# An antibody Fv against a Sphingomonas DUF6527 family protein

The target, a DUF6527 family protein from Sphingomonas: MPEGVVTMGYLLVVNARASVPAVLVENLDDAPAGAFEFYTMGRGERTIGGIILKCPCGCGTATAMPFRRASDEDAWPVWSWDGNEQTPTATPSLLIYQLNEAGQIVGEHWHGFLTAGEWRSC

The starting antibody Fv: VH: QVQLVQSGAEVKKPGSSVKVSCKASGYTFKTGLLHWVRQAPGQGLEWMGWIIIHYGFAQYNEKFKGRVTITADKSTSTAYMELSSLRSEDTAVYYCARDGDERFYWGQGTTVTVSS VL: DIQMTQSPSSLSASVGDRVTITCKASQNIDTWLAWYQQKPGKAPKSLISSASTLNSGVPSRFSGSGSGTDFTLTISSLQPEDFATYFCQQYYYERLTFGQGTKVEIK

Here is the predicted structure of the unmutated complex.
Amino acid sequence: MPEGVVTMGYLLVVNARASVPAVLVENLDDAPAGAFEFYTMGRGERTIGGIILKCPCGCGTATAMPFRRASDEDAWPVWSWDGNEQTPTATPSLLIYQLNEAGQIVGEHWHGFLTAGEWRSC
Amino acid sequence: QVQLVQSGAEVKKPGSSVKVSCKASGYTFKTGLLHWVRQAPGQGLEWMGWIIIHYGFAQYNEKFKGRVTITADKSTSTAYMELSSLRSEDTAVYYCARDGDERFYWGQGTTVTVSS
Amino acid sequence: DIQMTQSPSSLSASVGDRVTITCKASQNIDTWLAWYQQKPGKAPKSLISSASTLNSGVPSRFSGSGSGTDFTLTISSLQPEDFATYFCQQYYYERLTFGQGTKVEIK
């Protein structure tokens, strides 16, 4: 029998990262999972339009969460942000889909909430 | 100074695609929005979408129903707008534009003519 | 979408006239409104930013006013080079929308 088994069933389940820090950075290119940067708009690009973030799963892929839209008819989703720049909270949840090479959704990649500066898996 | 320089005029047949480029220079902000806007002859301006060049994230006007694709090459600070399944009503001048320190800056425009 | 309604659609005026063009937004856009001049075959030229800020290099006969939903562009004394189409643009949201334009023609 193998000894030193660290894979008792619940350890594999528990090892899912339930919380990843949402760290504000100046550049995402080499940033860790859950890091984010605001993107700007408006005169002098001084108004926060939303965030760009590194997927909390650690895959290195970046995505965006817009905070503004002109009407409910806009095709892209938006989030309600609490205005906290260092420890942001945004609602509703963020769902990142898994895509195949043809760009078709084949499943969920990561799903969770941005709450008080943490990405919390759901 | 901020400059946006676009690719040259195009003549296209219905059903084909066109890809217009916009090279940005004089900017210090990497996370600002670069917009694509078109103007059909005798018509007003119509917003097509935006991109953040450095990260390649884009949002689109749903009116184009997936016919528009906006991409970027961050190493050259160049944005691209590709419009597929061209129709005669897509004949227009296509502009790139972005908000700068003082004002919105516009490219010189790219005339796309769609004719059989 | 934020609808931008301009009036009038066209006007005829003489050199020296005072010209007033209005723009109404369907929603409050605070002061996030720009005015442009456009001549045939040319890209739009920025005149006014933030509803009332005169852009550098723009003659002082141009002025803008308003906030919220109602905005005005004024040319205090029309010059020969001012015969063009003028339009407003909101940039309160990421999705830009534009007024339909006002053509200012020589009387």
């Amino acid at each position: 029998m193998p000894e030193g088994v660290v894979t008792m069933g619940y350890l594999l389940v528990v090892n899912a990262r339930a919380s990843v820090p949402a760290v504000l950075v100046e550049n995402l290119d080499d940033a860790p999972a859950g890091a984010f940067e605001f993107y700007t708009m408006g005169r002098g690009e001084r108004t926060i339009g939303g965030i760009i973030l590194k997927c909390p799963c650690g895959c290195g892929t970046a995505t965006a969460m817009p905070f503004r839209r002109a009407s409910d008819e806009d095709a892209w989703p938006v989030w309600s942000w609490d205005g906290n720049e260092q420890t942001p909270t945004a609602t509703p949840s963020l769902l990142i889909y898994q895509l195949n090479e043809a760009g078709q959704i084949v499943g969920e990649h990561w799903h969770g909430f941005l709450t008080a500066g943490e990405w919390r898996s759901c | 100074q901020v400059q946006l320089v676009q690719s040259g005029a195009e003549v296209k047949k219905p059903g084909s695609s066109v890809k217009v480029s916009c090279k940005a220079s004089g900017y210090t902000f990497k996370t600002g929005l670069l917009h694509w806007v078109r103007q059909a002859p005798g018509q007003g301006l119509e917003w097509m979408g935006w991109i953040i060049i450095h990260y390649g994230f884009a949002q689109y006007n749903e009116k184009f129903k997936g016919r528009v694709t906006i991409t970027a090459d961050k190493s050259t600070s160049t944005a691209y707008m590709e419009l597929s399944s061209l129709r005669s009503e897509d004949t227009a001048v296509y502009y790139c534009a972005r908000d700068g320190d003082e004002r919105f800056y516009w490219g010189q425009g790219t005339t796309v003519t769609v004719s059989s | 979408d934020i609808q931008m309604t301009q009036s009038p659609s066209s006007l005829s005026a003489s050199v020296g006239d005072r010209v007033t063009i209005t723009c109404k937004a369907s929603q409050n856009i605070d002061t996030w409104l720009a005015w442009y001049q456009q001549k045939p075959g040319k890209a739009p030229k920025s005149l006014i930013s933030s509803a009332s800020t005169l852009n550098s290099g723009v003659p002082s006969r141009f002025s803008g006013s308003g906030s919220g939903t109602d905005f005005t562009l004024t040319i205090s004394s029309l010059q020969p080079e001012d015969f063009a189409t003028y339009f407003c643009q909101q940039y309160y949201y990421e999705r830009l929308t534009f007024g339909q334009g006002t053509k200012v023609e020589i009387k």

The site combines strand residues, including E37, Y39, M41 and I52, with loops at E26–D29, G42–E45 and F67–P77. Antibody residues carry H: for the heavy chain or L: for the light chain and are numbered sequentially along each, while target residues have no prefix. All structures and outcomes here are computed by a model, plausible but untested by experiment.

## 1. H:F29N and H:T31Y

Together, these CDR-H1 substitutions are predicted to weaken binding greatly. H:N29 trades the phenyl ring's contact with E45 for a hydrogen bond to T40. H:Y31 lies against E37 and Y39, as threonine does, and adds hydrogen bonds to E37 and the E26 backbone. However, H:Y55 loses its bond to the L28 backbone and the light chain loses contact with A70, so the larger residue may disturb the wider fit. The starting design remains the current lead.

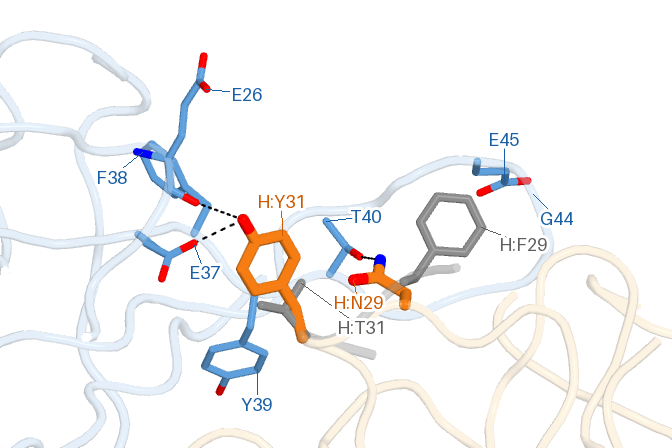
H:T31Y and H:F29N near E26, E37, Y39, T40 and E45, with old side chains gray, new ones orange and target residues blue. Dashes in these pictures mark polar contacts in a single prediction; some don't hold up in repeat predictions, and the text doesn't count them.

## 2. H:F57Y and L:Y93I

The modelled interaction gets stronger. In CDR-H2, H:Y57 preserves the aromatic contact with T63 and A64, while nearby H:Y55 gains contact with E37. In CDR-L3, L:I93 gives up tyrosine's packing along R68–A70 and only grazes M41 and R69. These contacts offer no clear reason for the gain. Both substitutions enter the current lead.

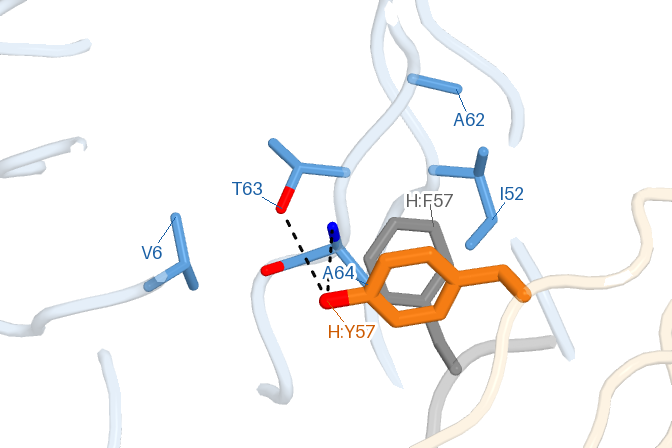
H:F57Y beside A62, T63 and A64.

## 3. H:D99N and H:D101H

This CDR-H3 pair is predicted to weaken binding. H:D99 hydrogen-bonds to the backbone of G42 and R43, whereas neutral H:N99 keeps the G42 bond but turns toward T40 and M41. H:H101 replaces a glancing contact with a backbone bond to G44. Removing acidic groups beside the positively charged R43 may cost more than the new bonds return. Neither is kept.

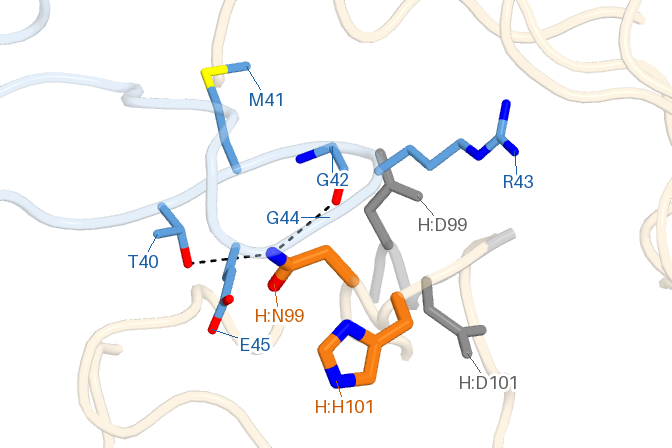
H:D99N and H:D101H along T40, M41, G42, R43 and G44.

## 4. H:F29D and L:E94Q

Predicted binding strengthens. H:D29 abandons phenylalanine's contacts with G44 and E45. In CDR-L3, L:Q94 retains glutamate's hydrogen bond to Y39 and its packing with Y39 and M41, and now also bonds to the G49 backbone. An amide can donate a hydrogen bond where a carboxylate cannot, a plausible source of the gain, although the substitutions are not tested separately. This variant becomes the current lead.

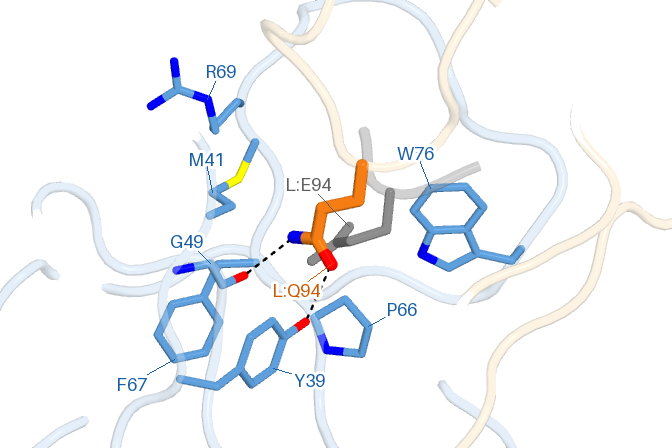
L:E94Q among Y39, M41 and G49.

## 5. H:Y55F and H:G100K

Here the modelled interaction gets weaker. H:F55 still rests against L28 and I52 but lacks the hydroxyl needed for hydrogen bonds to E37 and the L28 backbone. H:K100 forms a salt bridge with E45, where glycine only brushes the target. The lost hydroxyl or reduced CDR-H3 flexibility could be responsible. The current lead stands.

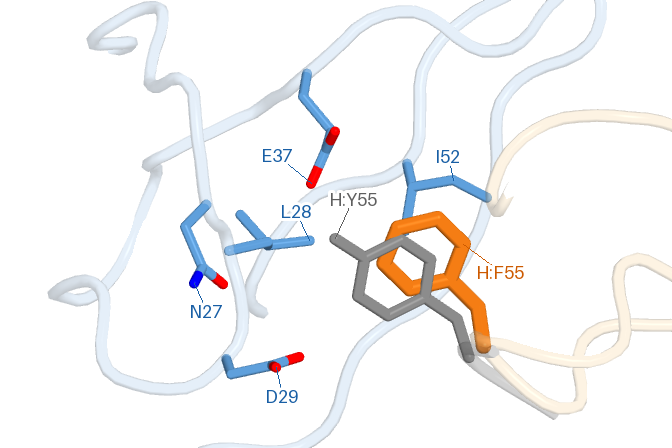
H:Y55F next to L28, E37 and I52.

## 6. H:Y57K and H:E102W

The pair is predicted to weaken binding. H:K57 bonds to the A62 backbone but loses the ring's contacts with V6 and A64, a nonpolar patch that probably suits an aromatic group better. H:W102 leans against G44, removing an acid near R43, and the bond from L:S50 to R43 disappears. Both are discarded.

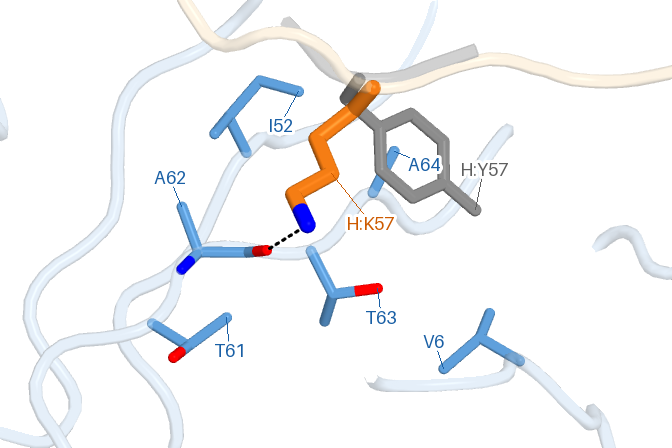
H:Y57K near V6, A62, T63 and A64.

## 7. H:K30A and L:Q94I

Predicted binding becomes much weaker. Alanine in CDR-H1 cannot replace lysine's salt bridge with E37 or its bond to the E26 backbone. L:I94 fits against Y39, M41 and P66 but cannot hydrogen-bond to Y39 or G49. Both chains lose polar anchors, which probably leaves target groups without partners. The current lead is unchanged.

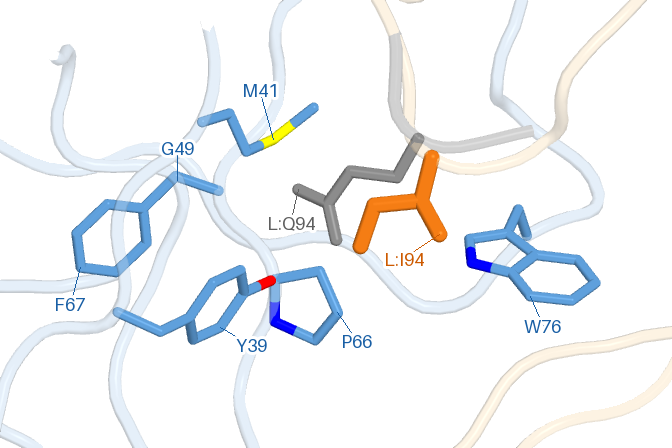
L:Q94I among Y39, M41, G49 and P66.

## 8. H:L33V and L:Q94R

With these substitutions, the modelled interaction gets far weaker. The shorter H:V33 no longer reaches Y39 from CDR-H1. L:R94 touches M41 but loses glutamine's bonds to Y39 and G49. Y39 is thus deprived of partners from both chains, and new interactions with R43 apparently fail to compensate. Neither substitution is carried forward.

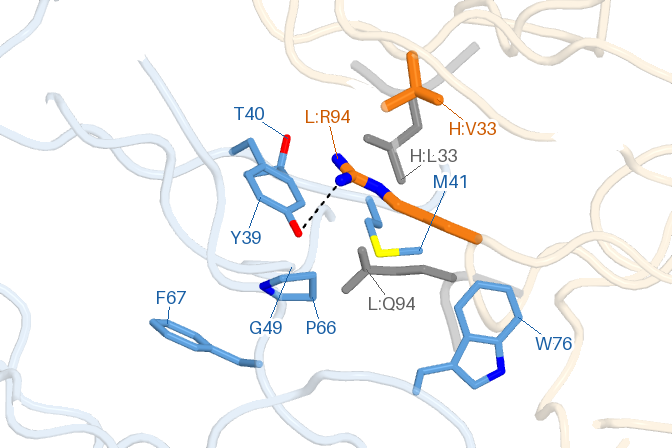
L:Q94R and H:L33V around Y39, M41 and G49.

## 9. H:Y55Q and H:D99W

This variant is predicted to bind more weakly. H:Q55 stays against L28 and I52 without reproducing tyrosine's hydrogen bonds. H:W99 covers G42 and R43 but loses aspartate's bond to the G42 backbone. The H:K30–E37 and H:H54–D29 interactions also vanish, suggesting a looser hold on this acidic edge despite new bonds to T40. The current lead stays.

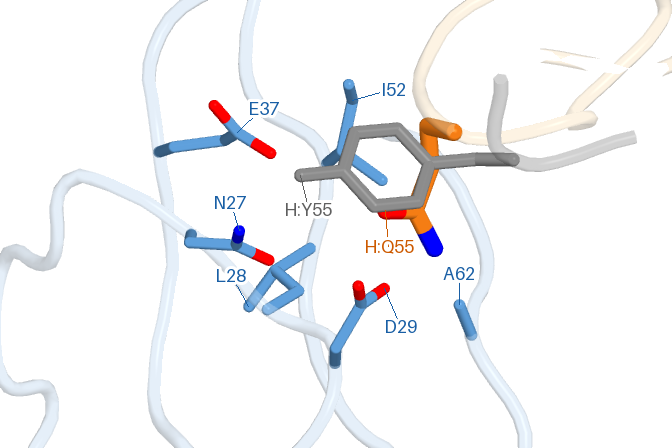
H:Y55Q near L28, D29, E37 and I52.

## 10. H:I52W and H:D99L

Predicted binding weakens sharply, and the model cannot place the antibody reliably. In the current lead, H:I52 of CDR-H2 nestles against target Y39 and I52, while H:D99 bonds to the G42 backbone. Tryptophan may be too bulky, and a leucine side chain cannot hydrogen-bond, but without a dependable structure these remain conjectures. The variant is dropped.

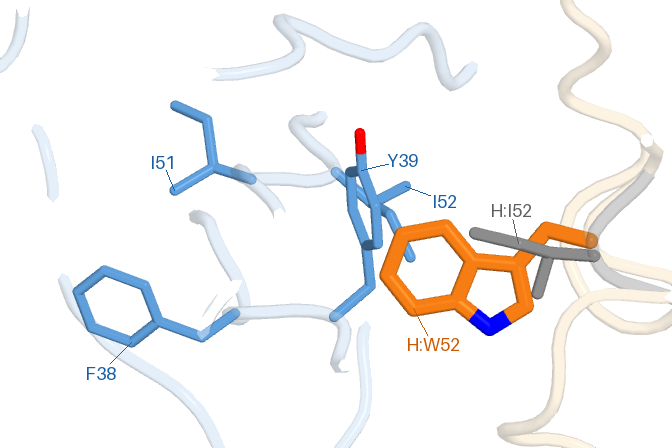
H:I52W near target Y39 and I52, with the variant laid onto the earlier design's pose.

## 11. H:K30Y and L:Q27W

Predicted binding is essentially unchanged. H:Y30 keeps the E26 backbone bond and replaces the salt bridge with hydrogen bonds to E37 and N27. In CDR-L1, L:W27 exchanges a hydrogen bond to D72 for contact with A70 and S71. A neutral donor may therefore suffice at heavy position 30, unless the two effects cancel. The current lead is retained.

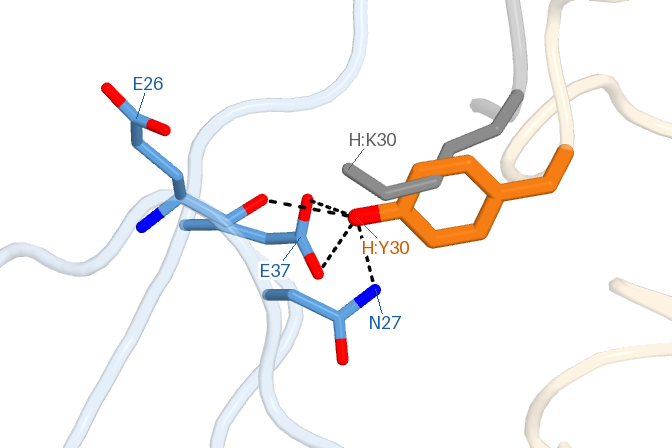
H:K30Y beside E26, N27 and E37.

## 12. H:Y55F and H:Q59E

The modelled interaction stays about as strong. H:F55 again loses tyrosine's hydrogen bonds, and H:K30 lets go of E26 and E37. Meanwhile, H:E59 in CDR-H2 settles against W76, which glutamine only skims, and H:T31 bonds to T40. The hydroxyl thus appears dispensable when other contacts compensate, so it may not explain variant 5 alone. Neither substitution is adopted.

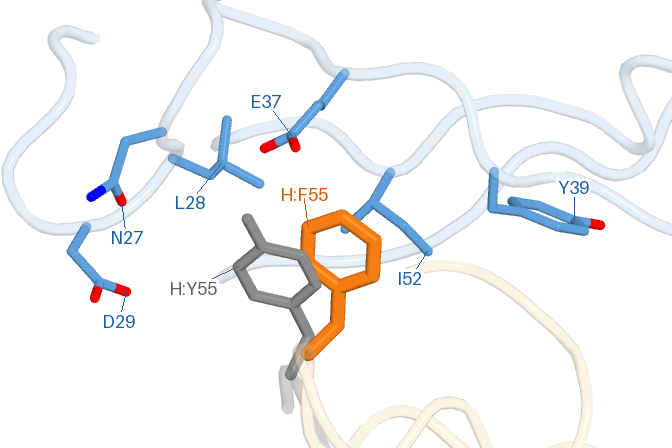
H:Y55F near L28, E37, Y39 and I52.

## 13. H:Y57F and L:I93D

Little changes in predicted binding. H:F57 loses contact with V6 but still covers T63 and A64, suggesting that the ring matters more than its hydroxyl. L:D93, like isoleucine, makes only marginal contact, now with M41 alone. The current lead holds.

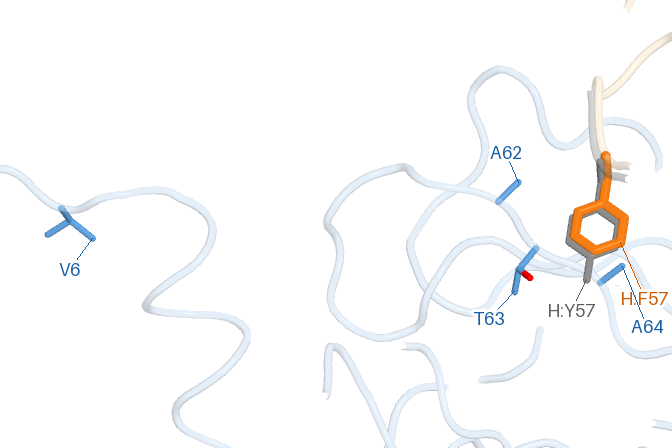
H:Y57F beside V6, T63 and A64.

## 14. H:L33T and L:Q27R

These substitutions are predicted to weaken binding substantially. L:R27 swaps the hydrogen bond to D72 for a salt bridge with D74. H:T33 still touches Y39, but L:Q94 no longer packs against that ring, and the L:W32–M41 and H:W47–W76 contacts are lost. As in variant 8, shortening H:L33 may unsettle the central packing. Both are set aside.

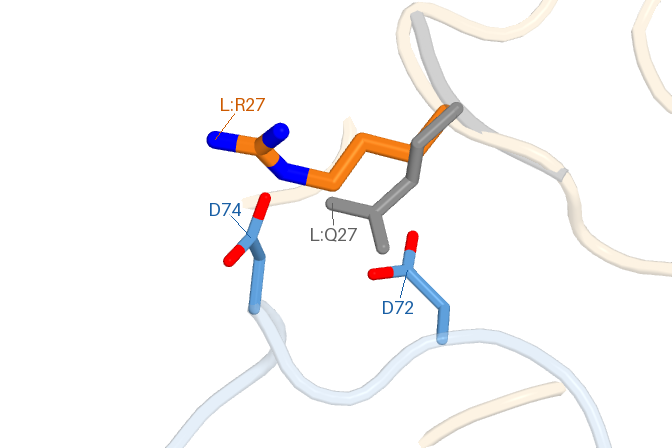
L:Q27R near D72 and D74, with the old binder laid onto the new pose.

## 15. H:F104Q and L:I93N

The modelled interaction grows stronger. In CDR-H3, H:Q104 meets R43, whereas phenylalanine makes no lasting target contact. R43 leaves L:S50 and gains a salt bridge with H:D99 and hydrogen bonds to L:Y36 and L:Q89. The smaller, polar glutamine probably opens room for arginine between the chains. L:N93 also replaces isoleucine's faint contacts with a hydrogen bond to D72, so either substitution may contribute. Both join the current lead.

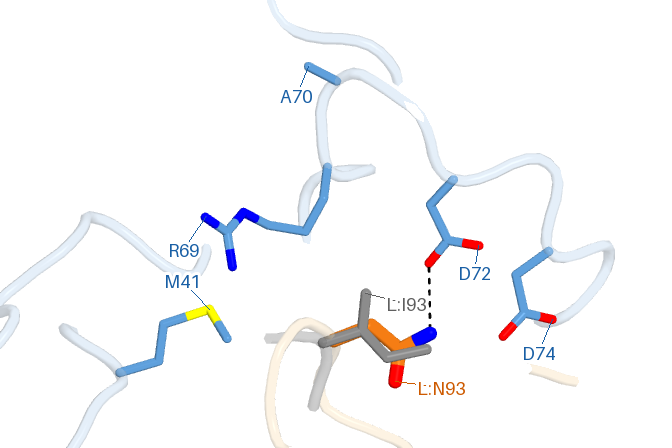
L:I93N near R69, A70, D72 and D74.

## 16. L:N28G and L:A34V

Predicted binding is far weaker with this CDR-L1 pair. L:N28 and L:A34 only graze S71 and R43, respectively, and neither replacement holds a target contact. Yet the antibody shifts, breaking the H:D99–R43 salt bridge and the H:D101–G44 backbone bond. Valine may crowd the space around R43, or glycine may loosen the loop. The current lead remains.

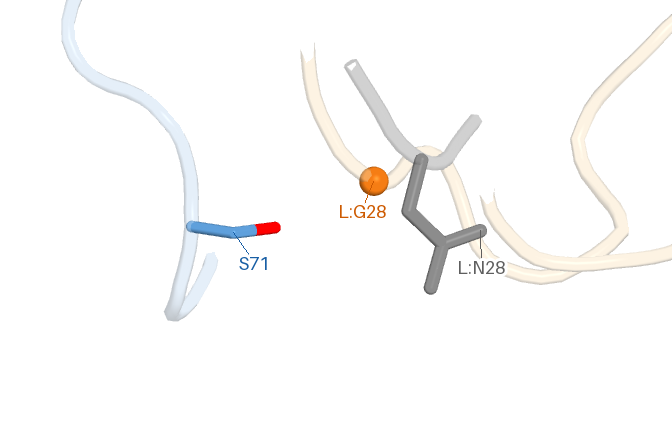
L:N28G near S71.

## 17. L:N93Y and L:Q94E

Restoring these starting residues is predicted to weaken binding. L:Y93 lies along R68–A70 again but forfeits the D72 bond. L:E94 keeps the Y39 bond while losing the one to G49. The result is consistent with a preference for amides at these positions, without separating their contributions. Neither reversion is kept.

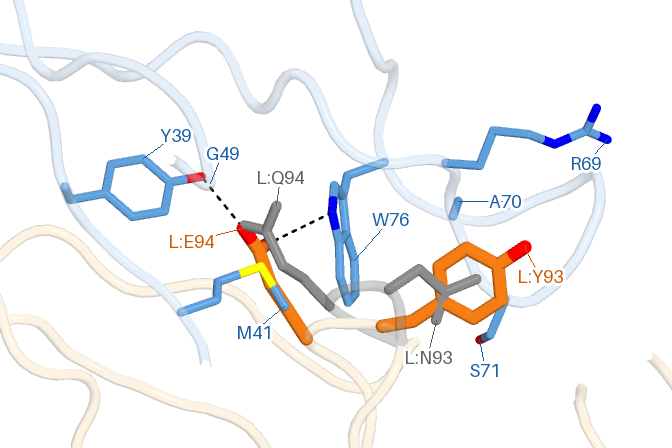
L:Q94E and L:N93Y near Y39, M41, G49, R69 and A70.

## What the predictions favor

Variant 15 is the best design overall, carrying H:F29D, H:F57Y, H:F104Q, L:Y93N and L:E94Q. It is predicted to bind far more strongly than the starting design, with a confidently modelled interface.

Its sequence: VH: QVQLVQSGAEVKKPGSSVKVSCKASGYTDKTGLLHWVRQAPGQGLEWMGWIIIHYGYAQYNEKFKGRVTITADKSTSTAYMELSSLRSEDTAVYYCARDGDERQYWGQGTTVTVSS VL: DIQMTQSPSSLSASVGDRVTITCKASQNIDTWLAWYQQKPGKAPKSLISSASTLNSGVPSRFSGSGSGTDFTLTISSLQPEDFATYFCQQYYNQRLTFGQGTKVEIK

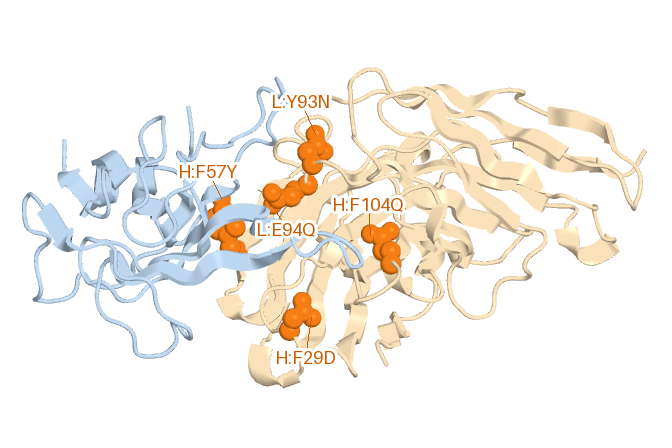
The whole final complex, with the target pale blue, the antibody pale orange and side chains that differ from the start as orange spheres.

Because substitutions come in pairs, individual preferences are inferences. Around Y39, the predictions favor medium-sized hydrophobic residues at H:L33 and H:I52, together with the amide of L:Q94, which bonds to both Y39 and the G49 backbone. Around R43, they favor an acid at H:D99, polar partners at L:Y36 and L:Q89, and the room apparently left by H:Q104 and L:A34.

At the edges, the model prefers an aromatic ring at heavy position 57 over T63 and A64, and an amide at L:N93 facing D72. E26, L28 and E37 suit a donor such as H:K30 and a ring such as H:Y55, with some tolerance at both positions.

The predictions argue against shortening H:L33, adding bulk at H:T31, H:I52 or L:A34, neutralizing H:D99, or placing charged or purely hydrophobic side chains at light position 94. They also discourage gaining a peripheral salt bridge at the expense of packing around Y39.